Interviewer: A phenylalanine on one of the target's helices meets several side chains of our nanobody. The target is a polymerase beta nucleotidyltransferase domain-containing protein.

Its sequence is: MHLSEECKKKIVDFLREKFKPKFIYLFGSFAKGEGREDSDIDLAIYTDEVIGPYDLFLAANLLSFEVKRDVQIVHLKDTTTVFAAQIVGTREVLYCEDEQQMAYYNIRALKDYAKLNEERKMILDAIERDGKIYG

The nanobody starts as: QVQLVESGGGLVQAGGSLRLSCAASGIIFSDYSMAWYRQDPGKQRALVARIFTEGLALYDDSVKGRFTISRDNAKNTVHLQMNSLKPEDTAVYYCNANHFLTRVKYWGQGTQVTVSS

Predicted starting complex, target first:
Amino acid sequence: MHLSEECKKKIVDFLREKFKPKFIYLFGSFAKGEGREDSDIDLAIYTDEVIGPYDLFLAANLLSFEVKRDVQIVHLKDTTTVFAAQIVGTREVLYCEDEQQMAYYNIRALKDYAKLNEERKMILDAIERDGKIYG
Amino acid sequence: QVQLVESGGGLVQAGGSLRLSCAASGIIFSDYSMAWYRQDPGKQRALVARIFTEGLALYDDSVKGRFTISRDNAKNTVHLQMNSLKPEDTAVYYCNANHFLTRVKYWGQGTQVTVSS
């Protein structure tokens, strides 16, 4: 199932007031239209400001009571290369105030992931070559 | 090994009170928000109340003014004081711990609360 437009509006209004993000992504099961009654709402925000992990956690729990469903919030600046690429690749954009900055972030996230995969390929190819020699 | 063990459930008449307790082990208790959820037959678990390390408590509207969540960080316990109980409060109540940084969740096995009219 998908999130209702009313739920999305509540999420956007809350996050804009709390963190003033430049953009907000929905990801995970609800972004894919595969949400269930017990699914979490997975949200990613981007801002130039540093947000403490406790502040993100508190906000997620406050929002959870408002939308009657567990909420997770990540700050895109604090995600790993693999996780950022997963978010970007599966995202639904809920809010964006600067399309160019969002596009730059998305491109950077996917480039970093591609570079990581090239490095891992070289390692895996070396292991496979050595294994064939011994085996 | 992480364990959350609920106690204090039972059968009570409408208008009565119960106090649920949850004892946590195997975690650094101060790193977790603690919560009570409840589950009606055939439905998903619903959040009832949550309490943060510093004592801030949040409640579902259906229980505000009747239920009080509290935690004892020295004993690694969380409690739910349930007053003015109604038949609609009948459910299995689950203790939940959620890490503020890693967001890892742990659940107890649940304790039955039955409110008769």
């Amino acid at each position: 199932m998908h999130l209702s437009e009313e739920c999305k509006k509540k999420i956007v209004d809350f996050l804009r007031e709390k963190f003033k993000p430049k953009f907000i992504y929905l990801f995970g099961s609800f972004a894919k239209g595969e949400g269930r009654e017990d699914s979490d709402i997975d949200l990613a925000i981007y801002t130039d400001e540093v947000i403490g992990p406790y502040d993100l956690f508190l906000a997620a729990n406050l929002l959870s009571f408002e939308v009657k469903r567990d909420v997770q919030i990540v700050h895109l600046k604090d995600t790993t290369t693999v996780f950022a690429a997963q978010i970007v690749g599966t995202r639904e954009v809920l809010y964006c105030e600067d399309e160019q900055q969002m596009a730059y972030y998305n491109i950077r996230a996917l480039k970093d992931y591609a570079k990581l995969n090239e490095e891992r390929k070289m390692i895996l190819d070396a292991i496979e070559r050595d294994g064939k020699i011994y085996g | 090994q992480v364990q959350l063990v609920e106690s204090g459930g039972g059968l009570v008449q409408a208008g009565g009170s119960l106090r649920l307790s949850c004892a946590a082990s195997g975690i650094i208790f101060s790193d977790y928000s603690m919560a009570w959820y409840r589950q009606d037959p055939g439905k998903q678990r619903a959040l009832v109340a949550r309490i943060f390390t510093e004592g801030l408590a949040l409640y579902d509207d259906s229980v505000k003014g009747r239920f009080t969540i509290s935690r004892d960080n020295a004993k690694n316990t969380v409690h739910l004081q349930m007053n003015s109980l109604k038949p609609e409060d009948t459910a299995v109540y689950y203790c939940n711990a959620n890490h503020f940084l890693t967001r890892v969740k742990y659940w107890g096995q649940g304790t039955q609360v039955t409110v008769s009219s």

Designer: That phenylalanine is F57, numbering sequentially along each chain rather than by an antibody scheme. All structures and binding effects here are computed, not measured.

Interviewer: Take R50L/F100L. Binder R50, in CDR2, hydrogen-bonds to target N61 and touches F65, while F100, in CDR3, lies against target Y54 and F57. What happens?

Designer: Predicted binding is far weaker, with no reliable pose. Leucine offers neither arginine's hydrogen bond nor phenylalanine's ring, and either loss could matter.

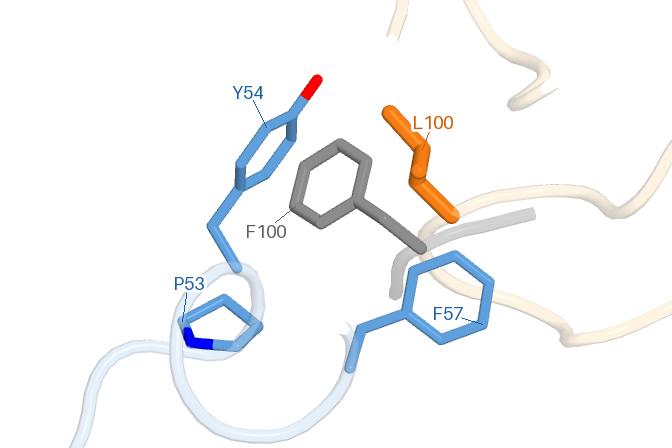
F100L beside target P53, Y54 and F57, with the old side chain gray, the new one orange and target residues blue. Only one of the repeated predictions is pictured each time, with dashes for its possible hydrogen bonds; the text goes by what most predictions agree on, which may be fewer bonds.

Interviewer: And L58F/H99Y? The binder's L58, in CDR2, rests on target N61, L62 and F65, and its H99, in CDR3, grazes F57.

Designer: This mutant comes out far behind in the prediction and cannot be placed confidently. Larger side chains may crowd the helix, but I can't separate the two changes.

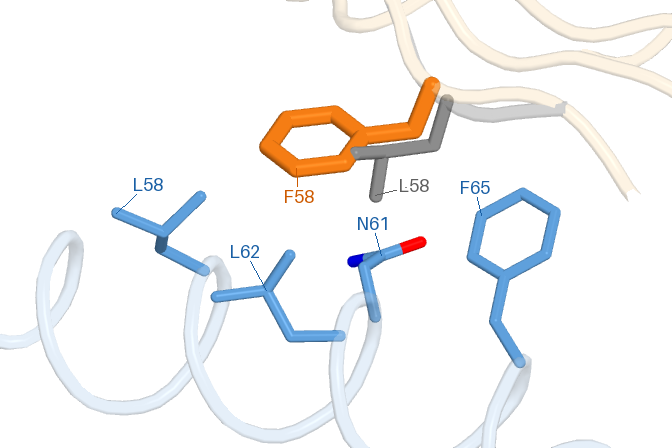
Binder L58F beside target L58, N61, L62 and F65.

Interviewer: What about F52H alone? That CDR2 ring sits among target Y54, F57, L58 and N61.

Designer: Predicted affinity falls sharply, and the pose is uncertain. A smaller, more polar ring may fit this largely hydrophobic patch poorly.

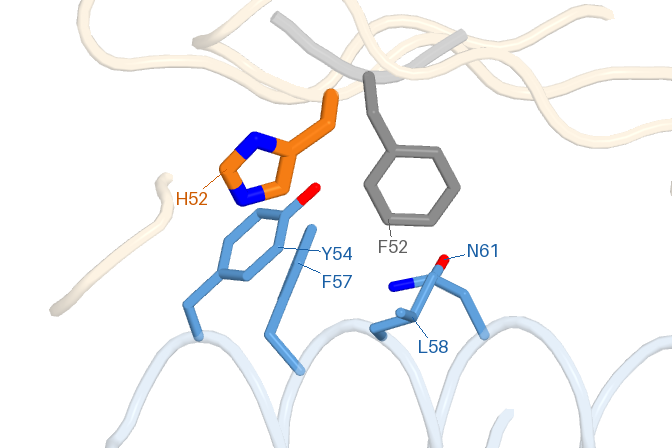
F52H beside target Y54, F57, L58 and N61.

Interviewer: F52Y/R103H changes the same ring, plus a CDR3 arginine that hydrogen-bonds to the backbone of target I73.

Designer: Predicted binding is much weaker, without a trustworthy pose. The added hydroxyl might lack room, or histidine might fall short of the backbone.

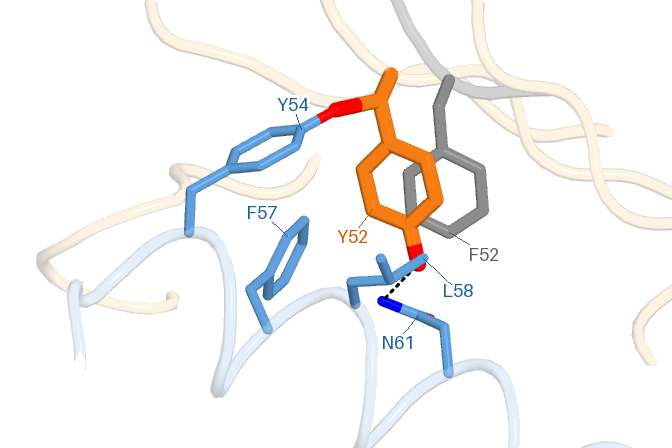
F52Y beside target Y54, F57, L58 and N61.

Interviewer: How does R103M do, replacing only that partner of I73?

Designer: Predicted affinity is about unchanged, so the starting sequence remains the working design. Methionine lies against target F57 and Q72, and that packing may offset the missing hydrogen bond.

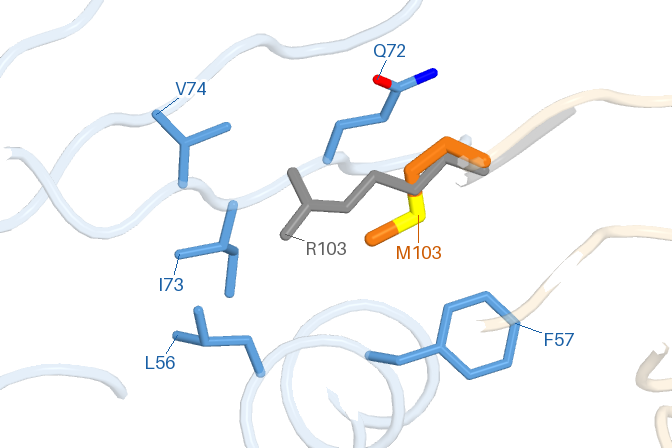
R103M beside target L56, F57, Q72, I73 and V74.

Interviewer: N98Q lengthens a CDR3 side chain that touches target F57. What follows?

Designer: Predicted binding is stronger, and N98Q enters the working design. Glutamine also touches F57, so the contacts don't explain the gain. Perhaps its extra methylene lets it settle more comfortably against the ring.

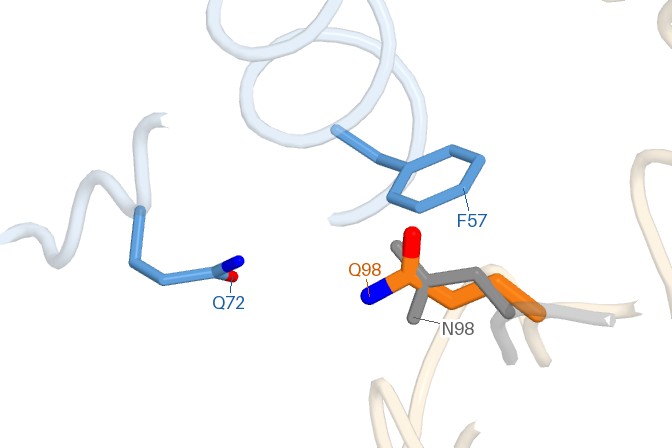
N98Q beside target F57 and Q72.

Interviewer: Binder S33, in CDR1, also touches F57. What does S33Y do?

Designer: It comes out far behind in the prediction. Tyrosine still meets F57, but binder R50, L58 and F100 lose touch with target F65, N61 and Y54, respectively. Its bulk probably shifts the nanobody on the helix.

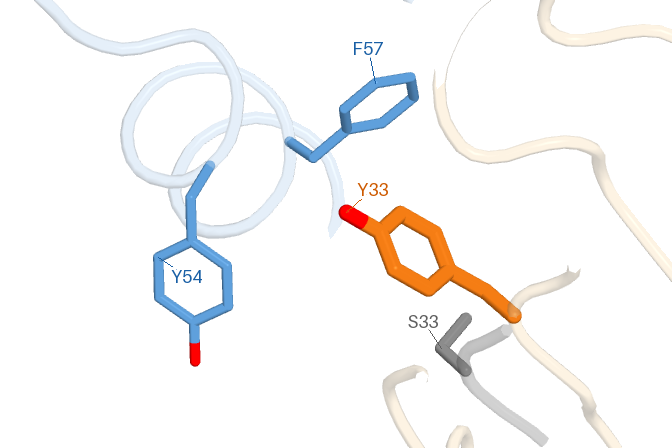
S33Y beside target Y54 and F57.

Interviewer: And L58H, at the binder leucine resting on N61, L62 and F65?

Designer: Predicted affinity falls. Histidine keeps L62 and F65 but loses N61. Binder F52 trades target Y54 for L62, binder D60 leaves F65, and R103 loses its backbone bond. A polar ring seems to sit less well here than leucine.

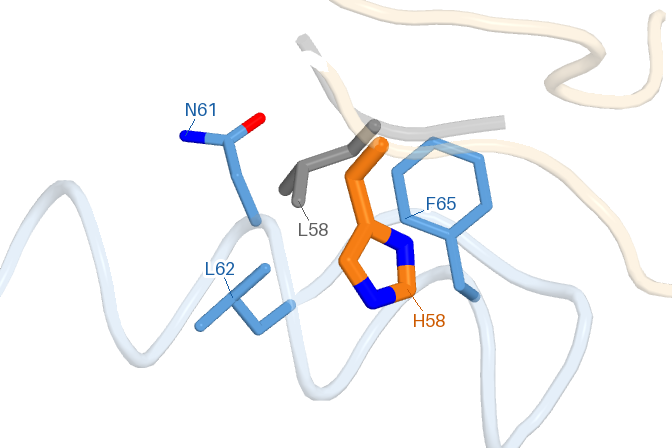
Binder L58H beside target N61, L62 and F65.

Interviewer: L58I/R103D changes that leucine along with the arginine, which now touches F57 as well as bonding to I73.

Designer: Predicted binding is far weaker, and no dependable pose emerges. I suspect aspartate, which is short, reverses the charge and cannot donate arginine's hydrogen bond, but this mutant doesn't isolate it.

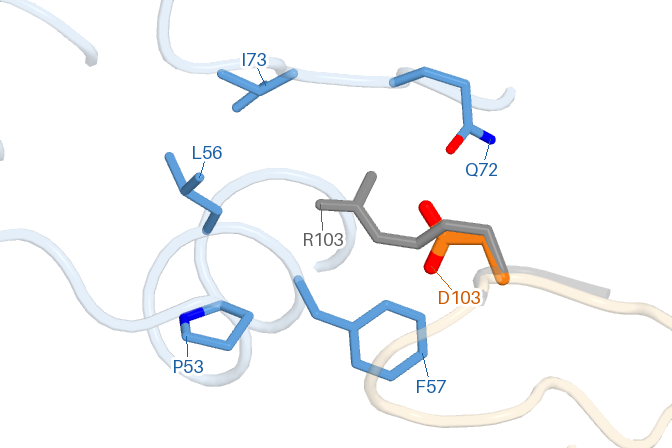
R103D laid onto the earlier design's pose, beside target P53, L56, F57, Q72 and I73.

Interviewer: What of F52Q/L58I? Together those binder residues cover the target helix from Y54 to F65.

Designer: It comes out about level in the prediction, and neither change is kept. Isoleucine retains leucine's partners. Glutamine gives up Y54 and F57 but hydrogen-bonds to N61, while R50 loses its own bond there. Binder T53 and R103 gain bonds to target Y54 and Q72, and binder L47 reaches target S64. These may compensate for the lost ring. Isoleucine's tolerance here also points toward R103D in the previous mutant.

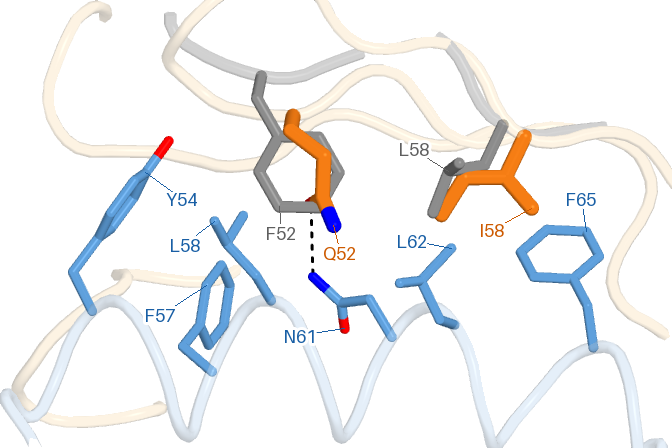
Binder F52Q/L58I beside target Y54, F57, L58, N61, L62 and F65.

Interviewer: In CDR3, F100 lies against target Y54 and F57, and L101 against target P53. How does F100Y/L101A fare?

Designer: Predicted affinity rises, and both changes join N98Q in the working design. Tyrosine keeps both aromatic partners and adds P53, which alanine still touches. Trimming the leucine may make room for the ring, though the credit belongs to the pair.

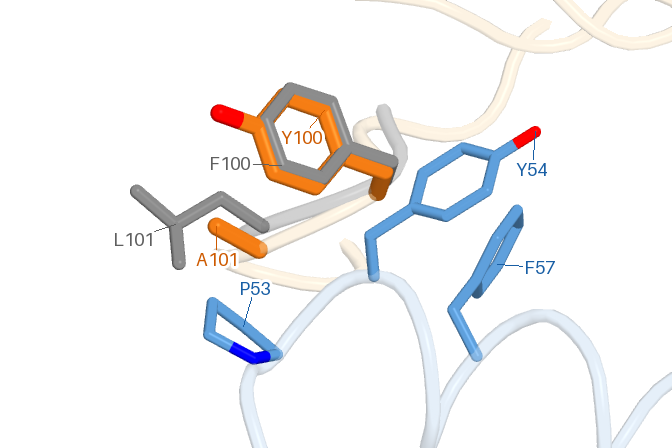
F100Y/L101A beside target P53, Y54 and F57.

Interviewer: Then Q98Y/Y100F, changing the glutamine on F57 and the tyrosine spanning P53, Y54 and F57?

Designer: That lands far behind in the prediction. Both positions keep their partners, but binder R50 shifts its packing from N61 and F65 to F57, binder L58 loses N61, and binder E54 gains target Y54. As with S33Y, a big ring beside F57 may displace the nanobody, although losing the hydroxyl at 100 could contribute.

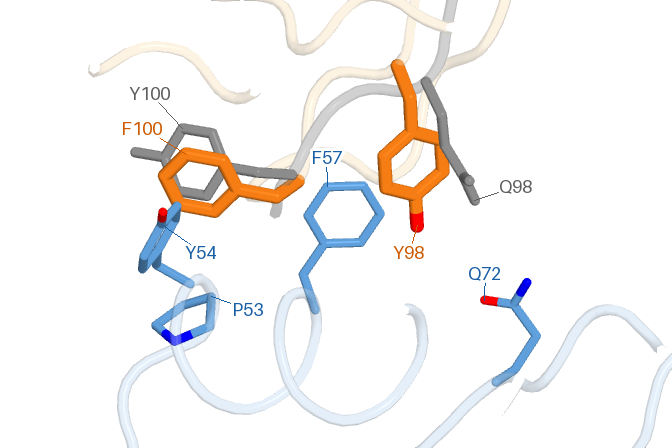
Q98Y/Y100F beside target P53, Y54, F57 and Q72.

Interviewer: S33D/R50D replaces the serine on F57 and the arginine on N61 and F65. What results?

Designer: Predicted affinity falls steeply, leaving no credible pose. Burying carboxylates against an uncharged stretch of helix is probably costly, and either could be responsible.

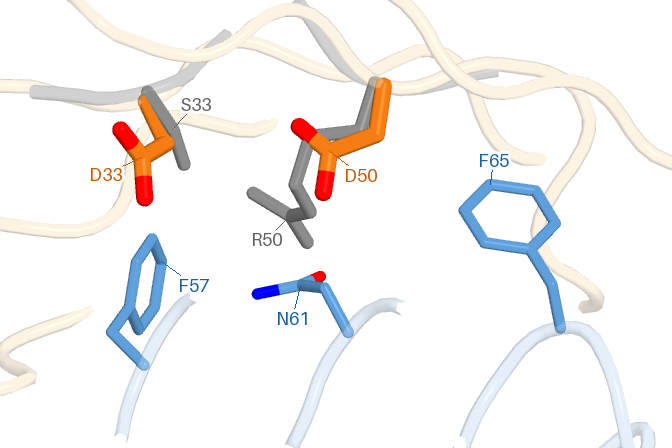
S33D/R50D laid onto the earlier design's pose, beside target F57, N61 and F65.

Interviewer: And R50Y alone, at that arginine bonded to N61?

Designer: Predicted binding is much weaker, and the placement is again unreliable. Tyrosine can hydrogen-bond, but its rigid ring presumably cannot follow arginine's flexible path.

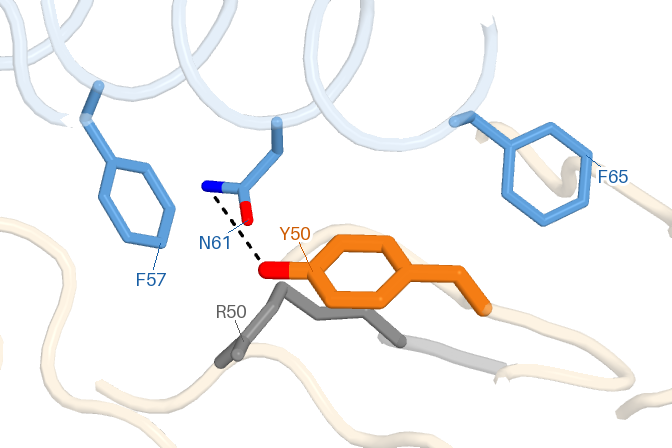
R50Y beside target F57, N61 and F65.

Interviewer: Binder E54, in CDR2, only brushes target Y54 in the working design. What does E54D do?

Designer: It comes out ahead in the prediction and is kept. Aspartate sits against Y54 and hydrogen-bonds to it, as glutamate does in the starting design. Binder L56 picks up target L58, and R50 exchanges F65 for F57. The shorter side chain likely positions its carboxylate better.

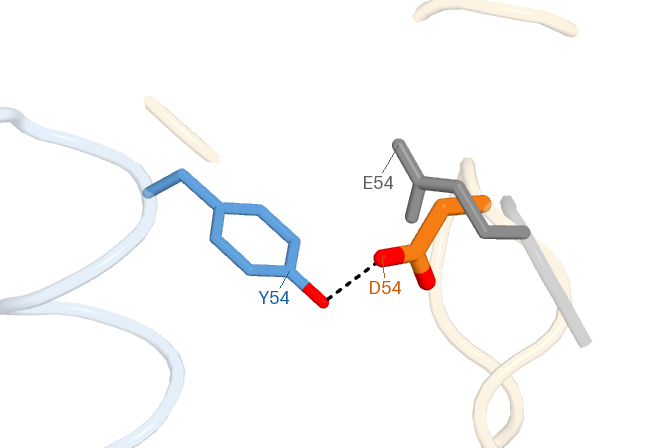
Binder E54D beside target Y54.

Interviewer: Which design is best overall?

Designer: E54D/N98Q/F100Y/L101A, with a confidently modelled interface and far stronger predicted binding than the start.

Its sequence is: QVQLVESGGGLVQAGGSLRLSCAASGIIFSDYSMAWYRQDPGKQRALVARIFTDGLALYDDSVKGRFTISRDNAKNTVHLQMNSLKPEDTAVYYCNAQHYATRVKYWGQGTQVTVSS

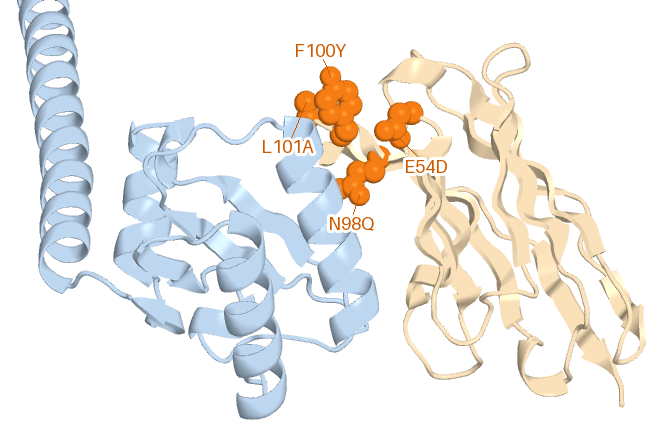
The whole final complex, target pale blue and binder pale orange, with side chains that differ from the start as orange spheres.

Interviewer: So what does this target want from a binder?

Designer: The predictions favor a close, uncrowded fit around target F57: a small serine at binder position 33, glutamine at 98, and tyrosine at 100 paired with alanine at 101. In CDR2 they favor arginine at 50 for target N61, phenylalanine at 52, a short acid at 54 for target Y54, and an aliphatic side chain at 58 for target L62 and F65. Glutamine at 52 is tolerated alongside isoleucine at 58, and position 103 accepts a long arginine or methionine. The binder's framework residues Y37, D60 and K105 make polar contacts with target D70, K68 and D40, respectively, though no mutant tests them.

The predictions disfavor tyrosine at 33 or 50 and histidine at 52 or 58. Less certainly, because the changes come in pairs, they also argue against large rings at 58 or 98 and aspartate at 33, 50 or 103.